Engineer: The target is the XRE-family helix-turn-helix domain of a Romboutsia DNA-binding transcriptional regulator: MTKELRKLRTDFDYTQSDLAELLGLKQTSSYSRKENGKVAFSIEEVKKLKQIFKLSTEDVVKIFLN

The starting binder is a nanobody, numbered sequentially along its chain: QVQLVESGGGVVQAGGSLRLSCAASGSDFTILKMAWYRQAPGNVRRLVAAIGRIRNRTNYEDSVRGRFTISRDNAENTVSLQMNSLKPEDTAIYYCNVRVYRGGVLEADDSWGQGTQVTVSS

In silico complex, binder last:
Amino acid sequence: MTKELRKLRTDFDYTQSDLAELLGLKQTSSYSRKENGKVAFSIEEVKKLKQIFKLSTEDVVKIFLN
Amino acid sequence: QVQLVESGGGVVQAGGSLRLSCAASGSDFTILKMAWYRQAPGNVRRLVAAIGRIRNRTNYEDSVRGRFTISRDNAENTVSLQMNSLKPEDTAIYYCNVRVYRGGVLEADDSWGQGTQVTVSS
Repeated sequence: MTKELRKLRTDFDYTQSDLAELLGLKQTSSYSRKENGKVAFSIEEVKKLKQIFKLSTEDVVKIFLN
Repeated sequence: QVQLVESGGGVVQAGGSLRLSCAASGSDFTILKMAWYRQAPGNVRRLVAAIGRIRNRTNYEDSVRGRFTISRDNAENTVSLQMNSLKPEDTAIYYCNVRVYRGGVLEADDSWGQGTQVTVSS
């Protein structure tokens, strides 16, 4: 999960601050902790990430459910 | 498969300018980073300039900084390289490179153009 998300974010040219804003998080550190696997993403955040990174359902399963 | 069509190469005198263009076509992919590489005779292919998808952040080889400008048009899936103040050492084959994302297994692949020759005479 952590490596995959970091790669997606950098490939899409987003900063962690960009994703914090897009997910409605008040602080970049809140996103950073989730990307680093210290705090879980909510289901609504996963739905947003699916849209942001144009993930297939298969990709969501691979990243978040396995 | 993504198809890349390059144009704009040629022969120019030192101090002159050229503009390279590369159009990406195809379906079922997202274009991520776009870049230009070059390969001089006897050398490895190396990055000249790259441009990101969202913030259009640019990265330039030191030797071209201030002389070359990379830009992209996401609506047309094109990347351009404006080359000013050309020097004989800029002589090389220039390759368009795009990094594409296709859903499934998080696979992002690099696609390459055929290359276009740029020759700068002194």

Where do they meet?

Analyst: CDR1 sits on target D11 and F12, CDR2 follows the target's F12–Y14 loop to D18, and CDR3 reaches helical residues including L8, D59 and I63. All structures and binding outcomes here are computed, not measured.

Engineer: Take G52->A + L106->I. Binder G52, in CDR2, grazes target D13, and L106, in CDR3, rests on target D59 and I63. How does this candidate fare against the start?

Analyst: It is predicted to fare worse, with no reliable pose. An added methyl or a relocated branch might disturb the fit.

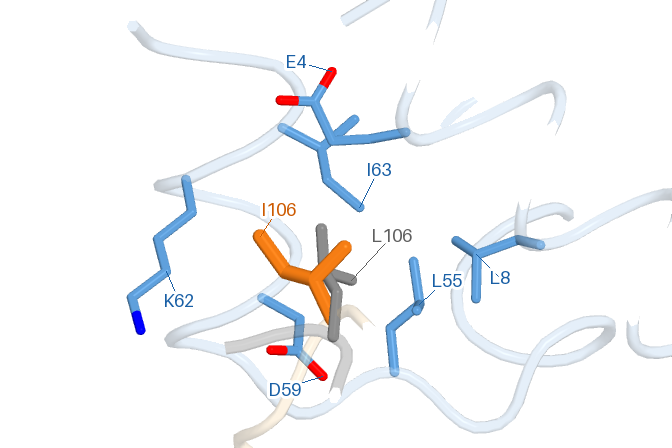
L106->I near target D59 and I63, with the old side chain gray, the new one orange and target residues blue. Throughout, dashed lines are the polar contacts of just the one model drawn; only those that persist from model to model count as bonds in the text.

Engineer: Binder I54 lies against target D13 and Y14, and N56 skims D13. Would binding be better or worse after I54->Y + N56->F?

Analyst: Better, by prediction, making this the running best. Y54 keeps a backbone hydrogen bond to target D13 and extends to D18, while F56 gains a backbone bond to D13. The ring's longer reach may help, though either mutation could be responsible.

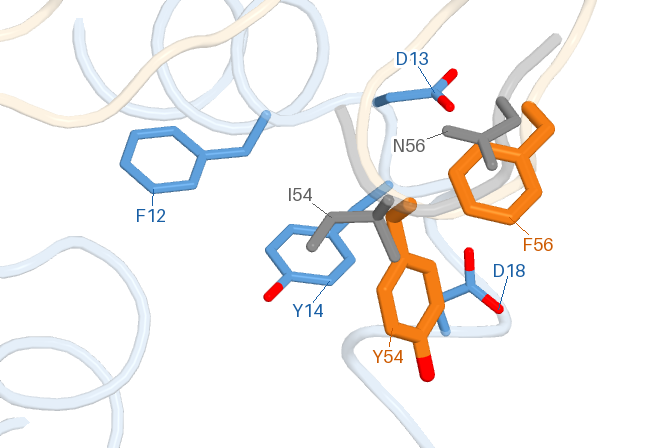
I54->Y + N56->F beside target D13, Y14 and D18.

Engineer: Binder Y54 covers that loop, and Y101, in CDR3, contacts target L8 and F12. True or false: Y54->D + Y101->A weakens binding.

Analyst: True, predicted binding is far weaker, with no dependable pose. Two aromatic surfaces disappear, and aspartate may be repelled by target D13 and D18.

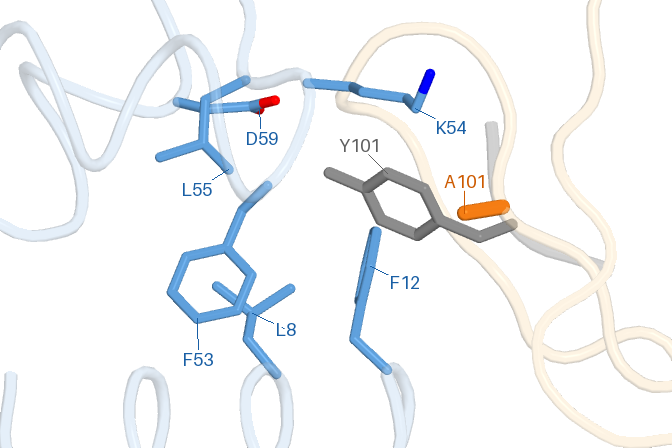
Y101->A, laid onto the earlier pose, near target L8 and F12.

Engineer: Binder R53 makes a backbone bond to target D13 but sits near the like-charged target K54. How does R53->L + Y54->I compare, with the ring over D18 also replaced?

Analyst: About equally in the predictions, so the running best stays. L53 meets target F12 and binder T30 hydrogen-bonds to target K54, but I54 misses D18. Gains and losses may cancel.

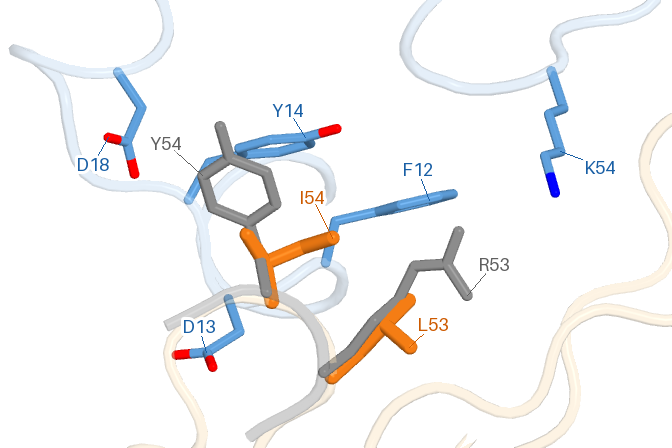
R53->L + Y54->I near target F12, D13, D18 and K54.

Engineer: Y54->G + R57->N alters the binder's ring on target D13, Y14 and D18, and an arginine that only brushes D13. Better or worse?

Analyst: Much worse, apparently, and the model finds no convincing pose. Glycine offers no side chain for packing and may loosen CDR2.

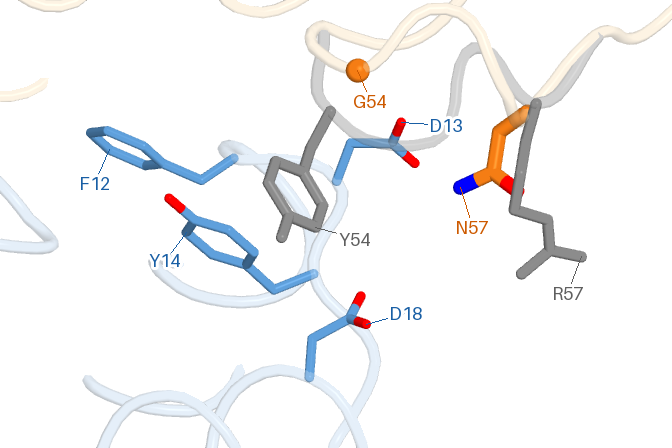
Y54->G + R57->N, laid onto the earlier pose, near target D13 and Y14.

Engineer: Binder L32, in CDR1, leans on target D11 and F12, while G103, in CDR3, grazes target K54 and D59. True or false: L32->Q + G103->Y makes a weaker binder.

Analyst: True, it is predicted to be weaker, and its placement is uncertain. Polar glutamine may suit F12 poorly, or tyrosine may crowd CDR3.

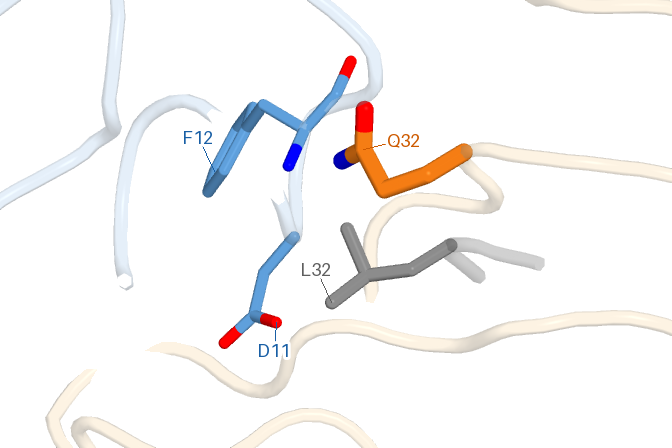
L32->Q beside target D11 and F12.

Engineer: In CDR3, R99 sits near the positive target K7, and G104 makes a backbone bond to target D59. How does R99->W + G104->K fare?

Analyst: Far worse in the model, with no trustworthy pose. Removing a repulsion is not enough here, perhaps because tryptophan is too bulky or the loop needs glycine's flexibility.

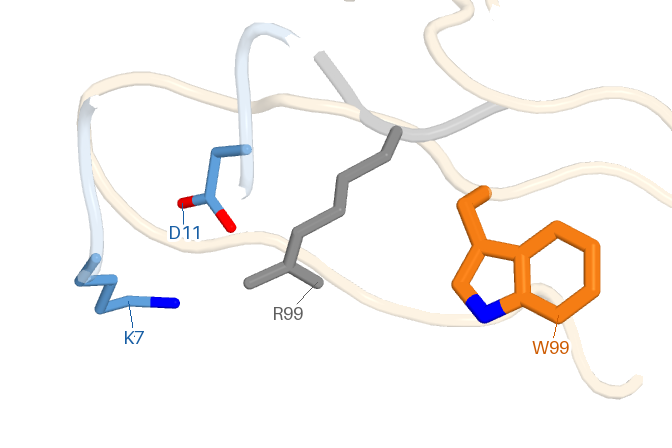
R99->W near target K7 and D11.

Engineer: Binder R53 and Y54 both make backbone bonds to target D13. Would R53->F + Y54->S help or hurt?

Analyst: It is expected to hurt badly, and no clear pose emerges. Serine probably cannot replace tyrosine's packing, which leaves phenylalanine's own effect unknown.

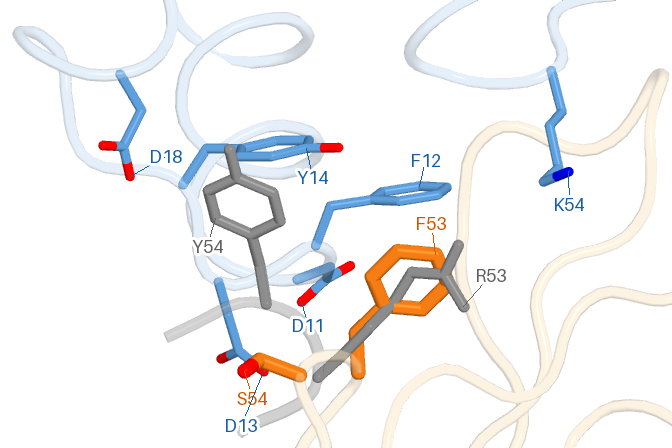
R53->F + Y54->S near target F12, D13, Y14 and K54.

Engineer: Binder T30, in CDR1, touches target F12 and K54, and Y54 still covers the loop. True or false: T30->Y + Y54->S weakens binding.

Analyst: True, predicted binding falls sharply, again without a settled pose. Serine recurs with a different partner, which casts suspicion on it without clearing Y30.

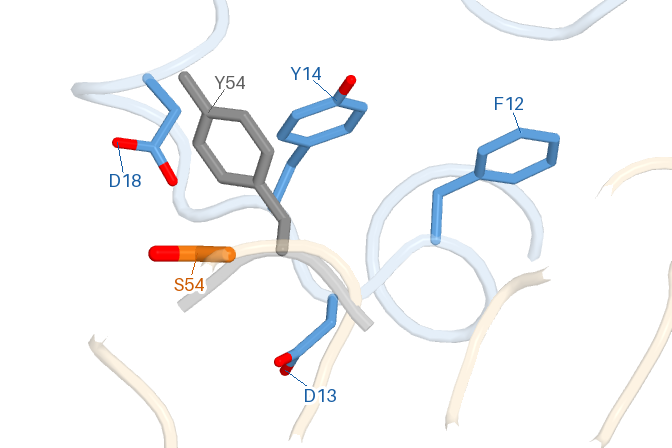
Y54->S beside target D13, Y14 and D18.

Engineer: T30->N + L32->I changes both CDR1 residues touching target F12. How does it compare with the running best?

Analyst: It is computed to fare worse. Asparagine lacks threonine's methyl and isoleucine branches differently, but without a reliable pose the cause is unclear.

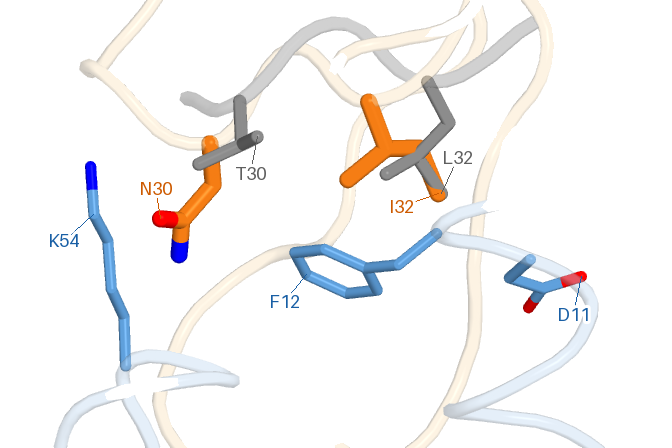
T30->N + L32->I near target D11, F12 and K54.

Engineer: Binder L32 contacts target D11 and F12, and R57 hardly reaches D13. Better or worse after L32->I + R57->S?

Analyst: Better, the model says, and this becomes the running best. I32 keeps both contacts, while S57 hydrogen-bonds to target D13 through backbone and side chain. Binder Y101 also gains bonds to target K7 and D11. A short hydroxyl plausibly suits the aspartate, and the previous loss now points toward T30->N.

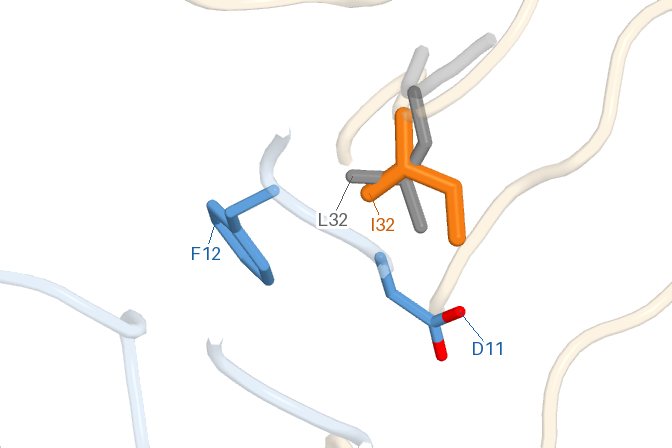
L32->I beside target D11 and F12.

Engineer: Besides those bonds, binder Y101 contacts target L8 and F12. Binder V105 touches target L8 and L55, with a backbone bond to D59. True or false: Y101->Q + V105->F weakens binding.

Analyst: True, it should be weaker. Q101 retains F12 and bonds to the backbone of target F53, but loses K7 and D11. F105 keeps only the D59 bond. Reduced nonpolar packing may contribute.

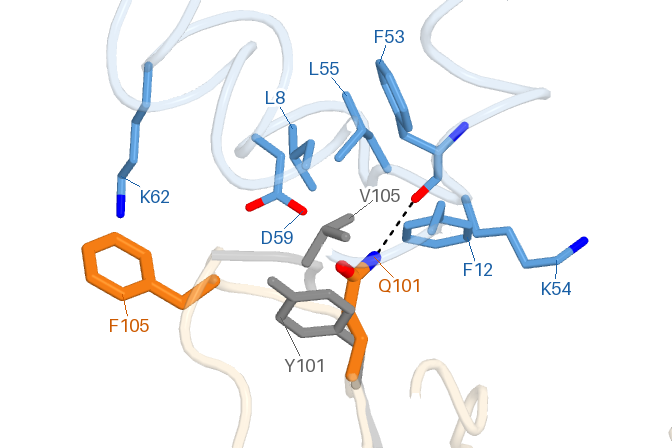
Y101->Q + V105->F near target L8, F12, F53 and D59.

Engineer: Binder S57 bonds to target D13, and G104 now only skims D59. How does S57->N + G104->H fare?

Analyst: Far worse, by prediction. N57 still bonds to D13 but loses the backbone bond, H104 merely grazes the target, and binder Y101 trades target K7 and D11 for D59. Larger side chains may displace both loops.

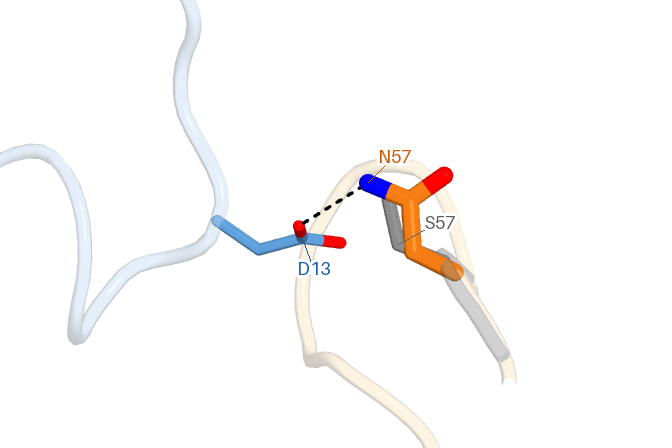
S57->N beside target D13.

Engineer: Binder R53 touches target F12 and D13 near target K54, G103 brushes target S56, and V105 contacts target L8, L55 and D59. Better or worse after R53->Y + G103->A + V105->N?

Analyst: Predicted binding improves, giving a new running best. Y53 lies on target F12 without the charge conflict, A103 meets target S56, and binder Y54 swaps its D13 bond for a backbone-to-backbone bond with F12. These gains may outweigh N105's near loss of contact, but no mutation is isolated.

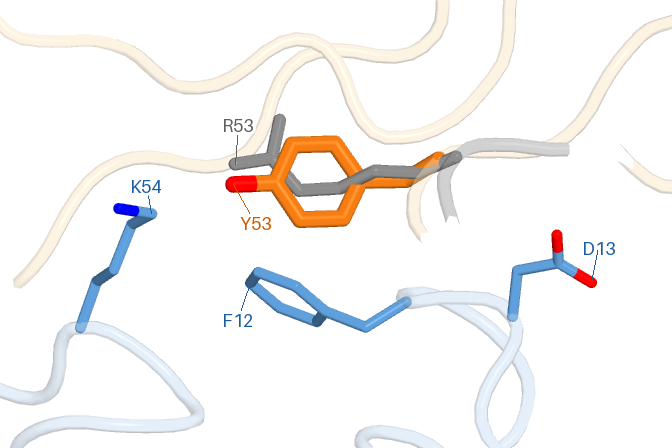
R53->Y near target F12, D13 and K54.

Engineer: Binder R99 now has no lasting contact, while Y101 touches target F12 and K54 and bonds to D59. True or false: R99->E + Y101->L weakens binding.

Analyst: False, it is predicted to strengthen it, and this becomes the running best. L101 keeps only F12, E99 has no steady partner, and binder T30 regains F12. Leucine seems sufficient there, but the contacts hardly explain the gain.

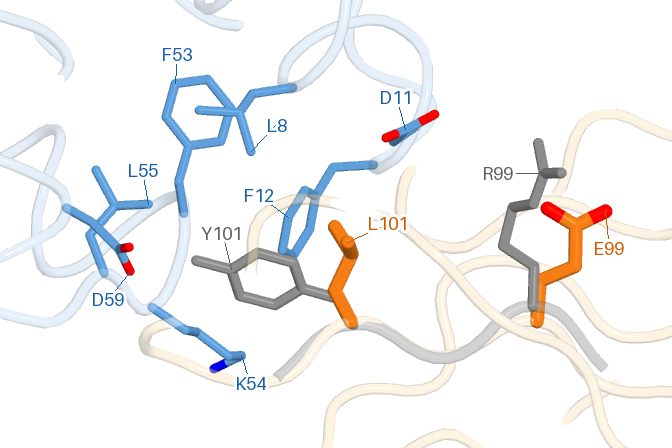
R99->E + Y101->L near target D11 and F12.

Engineer: Binder I32 rests on target D11 and F12, and L106 on D59 and I63. How does I32->A + L106->T fare?

Analyst: Far worse in the predictions. A32 loses F12, T106 loses I63, and binder E99 approaches the like-charged target D11. Smaller side chains probably leave both nonpolar patches poorly covered.

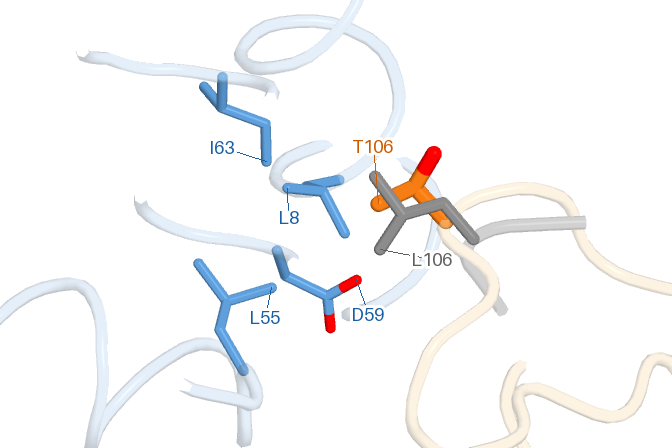
L106->T near target D59 and I63.

Engineer: Binder I32 contacts target D11 and F12, Y54 reaches D18, and A103 touches target S56. Would I32->L + Y54->I + A103->S bind better or worse?

Analyst: Much worse, the model suggests. L32 keeps its partners, but I54 misses D18, S103 loses steady contact, and binder G104 loses a backbone bond to target D59. Isoleucine at 54 was tolerated earlier, so the combination may be at fault.

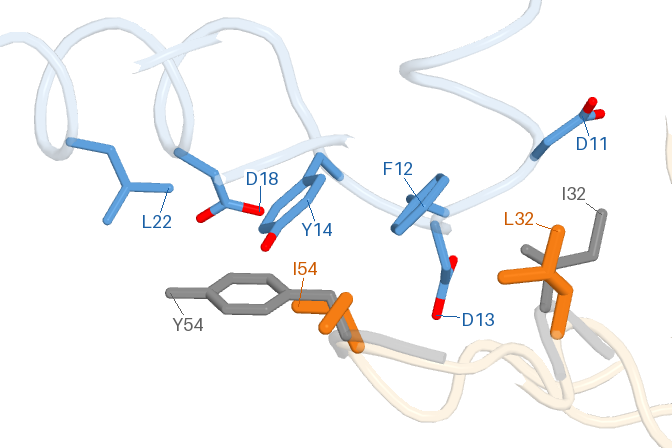
I32->L + Y54->I near target D11, F12, Y14 and D18.

Engineer: Binder Y53 lies on target F12, and Y54 spans the adjoining loop. True or false: Y53->L + Y54->N weakens binding.

Analyst: True, it is expected to be far weaker, with no credible pose. Since leucine at 53 was tolerated before, polar asparagine is the likelier cause.

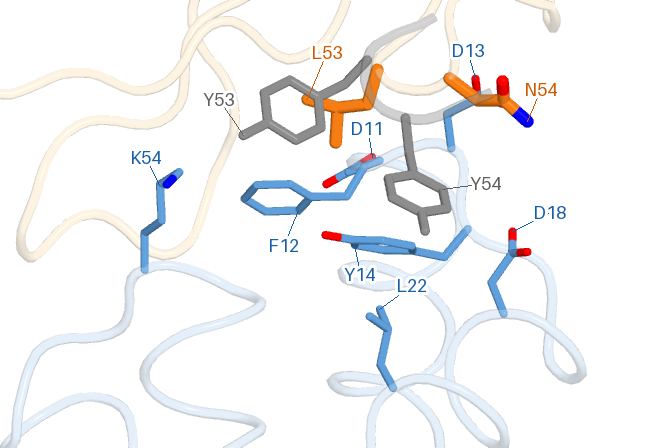
Y53->L + Y54->N, laid onto the earlier pose, near target F12, D13 and Y14.

Engineer: I32->V + Y54->A shrinks the binder's side chains on target D11 and F12 and on D13, Y14 and D18. How does it fare?

Analyst: Worse, by prediction. V32 keeps its partners and A54 retains the F12 backbone bond and contact with D13 and Y14, but D18 is lost. Thinner packing is a plausible cause.

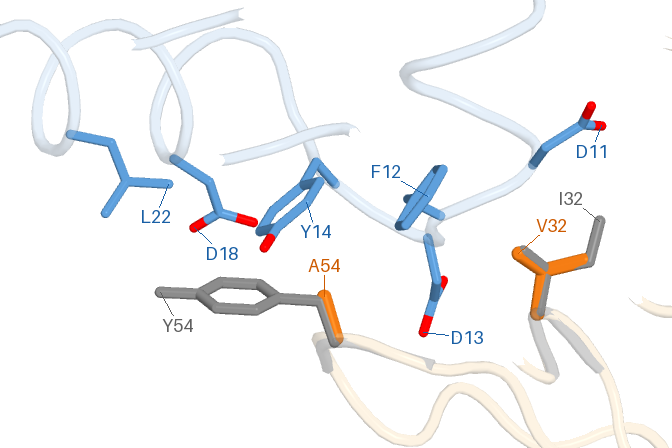
I32->V + Y54->A near target F12, Y14 and D18.

Engineer: Which design is best overall?

Analyst: The one carrying L32->I + R53->Y + I54->Y + N56->F + R57->S + R99->E + Y101->L + G103->A + V105->N: QVQLVESGGGVVQAGGSLRLSCAASGSDFTIIKMAWYRQAPGNVRRLVAAIGYYRFSTNYEDSVRGRFTISRDNAENTVSLQMNSLKPEDTAIYYCNVEVLRAGNLEADDSWGQGTQVTVSS

It is predicted to bind far better than the start, with moderate confidence in its interface.

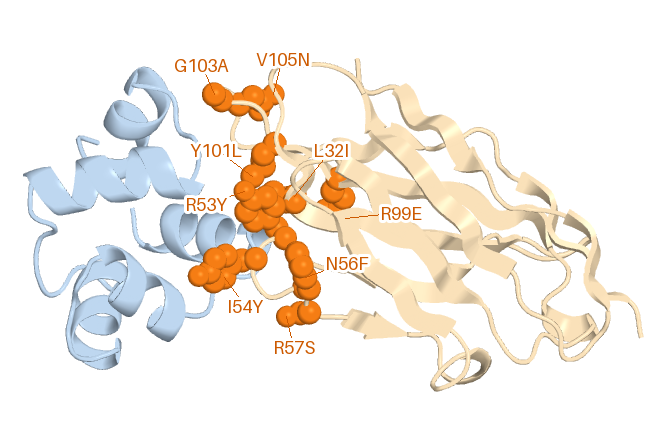
The final complex, with the target pale blue, the binder pale orange and side chains that differ from the start as orange spheres.

Engineer: What does this target want from a binder?

Analyst: The predictions favor surrounding target F12 with largely nonpolar surface, from binder T30, I32, Y53 and L101. CDR2 follows the neighboring loop: Y54 pairs with F12's backbone and reaches D18, R55 forms a salt bridge with D18, and the backbones of R55, F56 and S57 bond to D13, as does serine's hydroxyl. In CDR3, small A103 meets target S56, G104 bonds to D59, and L106 covers I63.

The predictions disfavor small or polar replacements at binder positions 32 and 54, bulky ones at 104, and replacing T30 or L106. Because mutations always come in groups, these preferences remain inferences.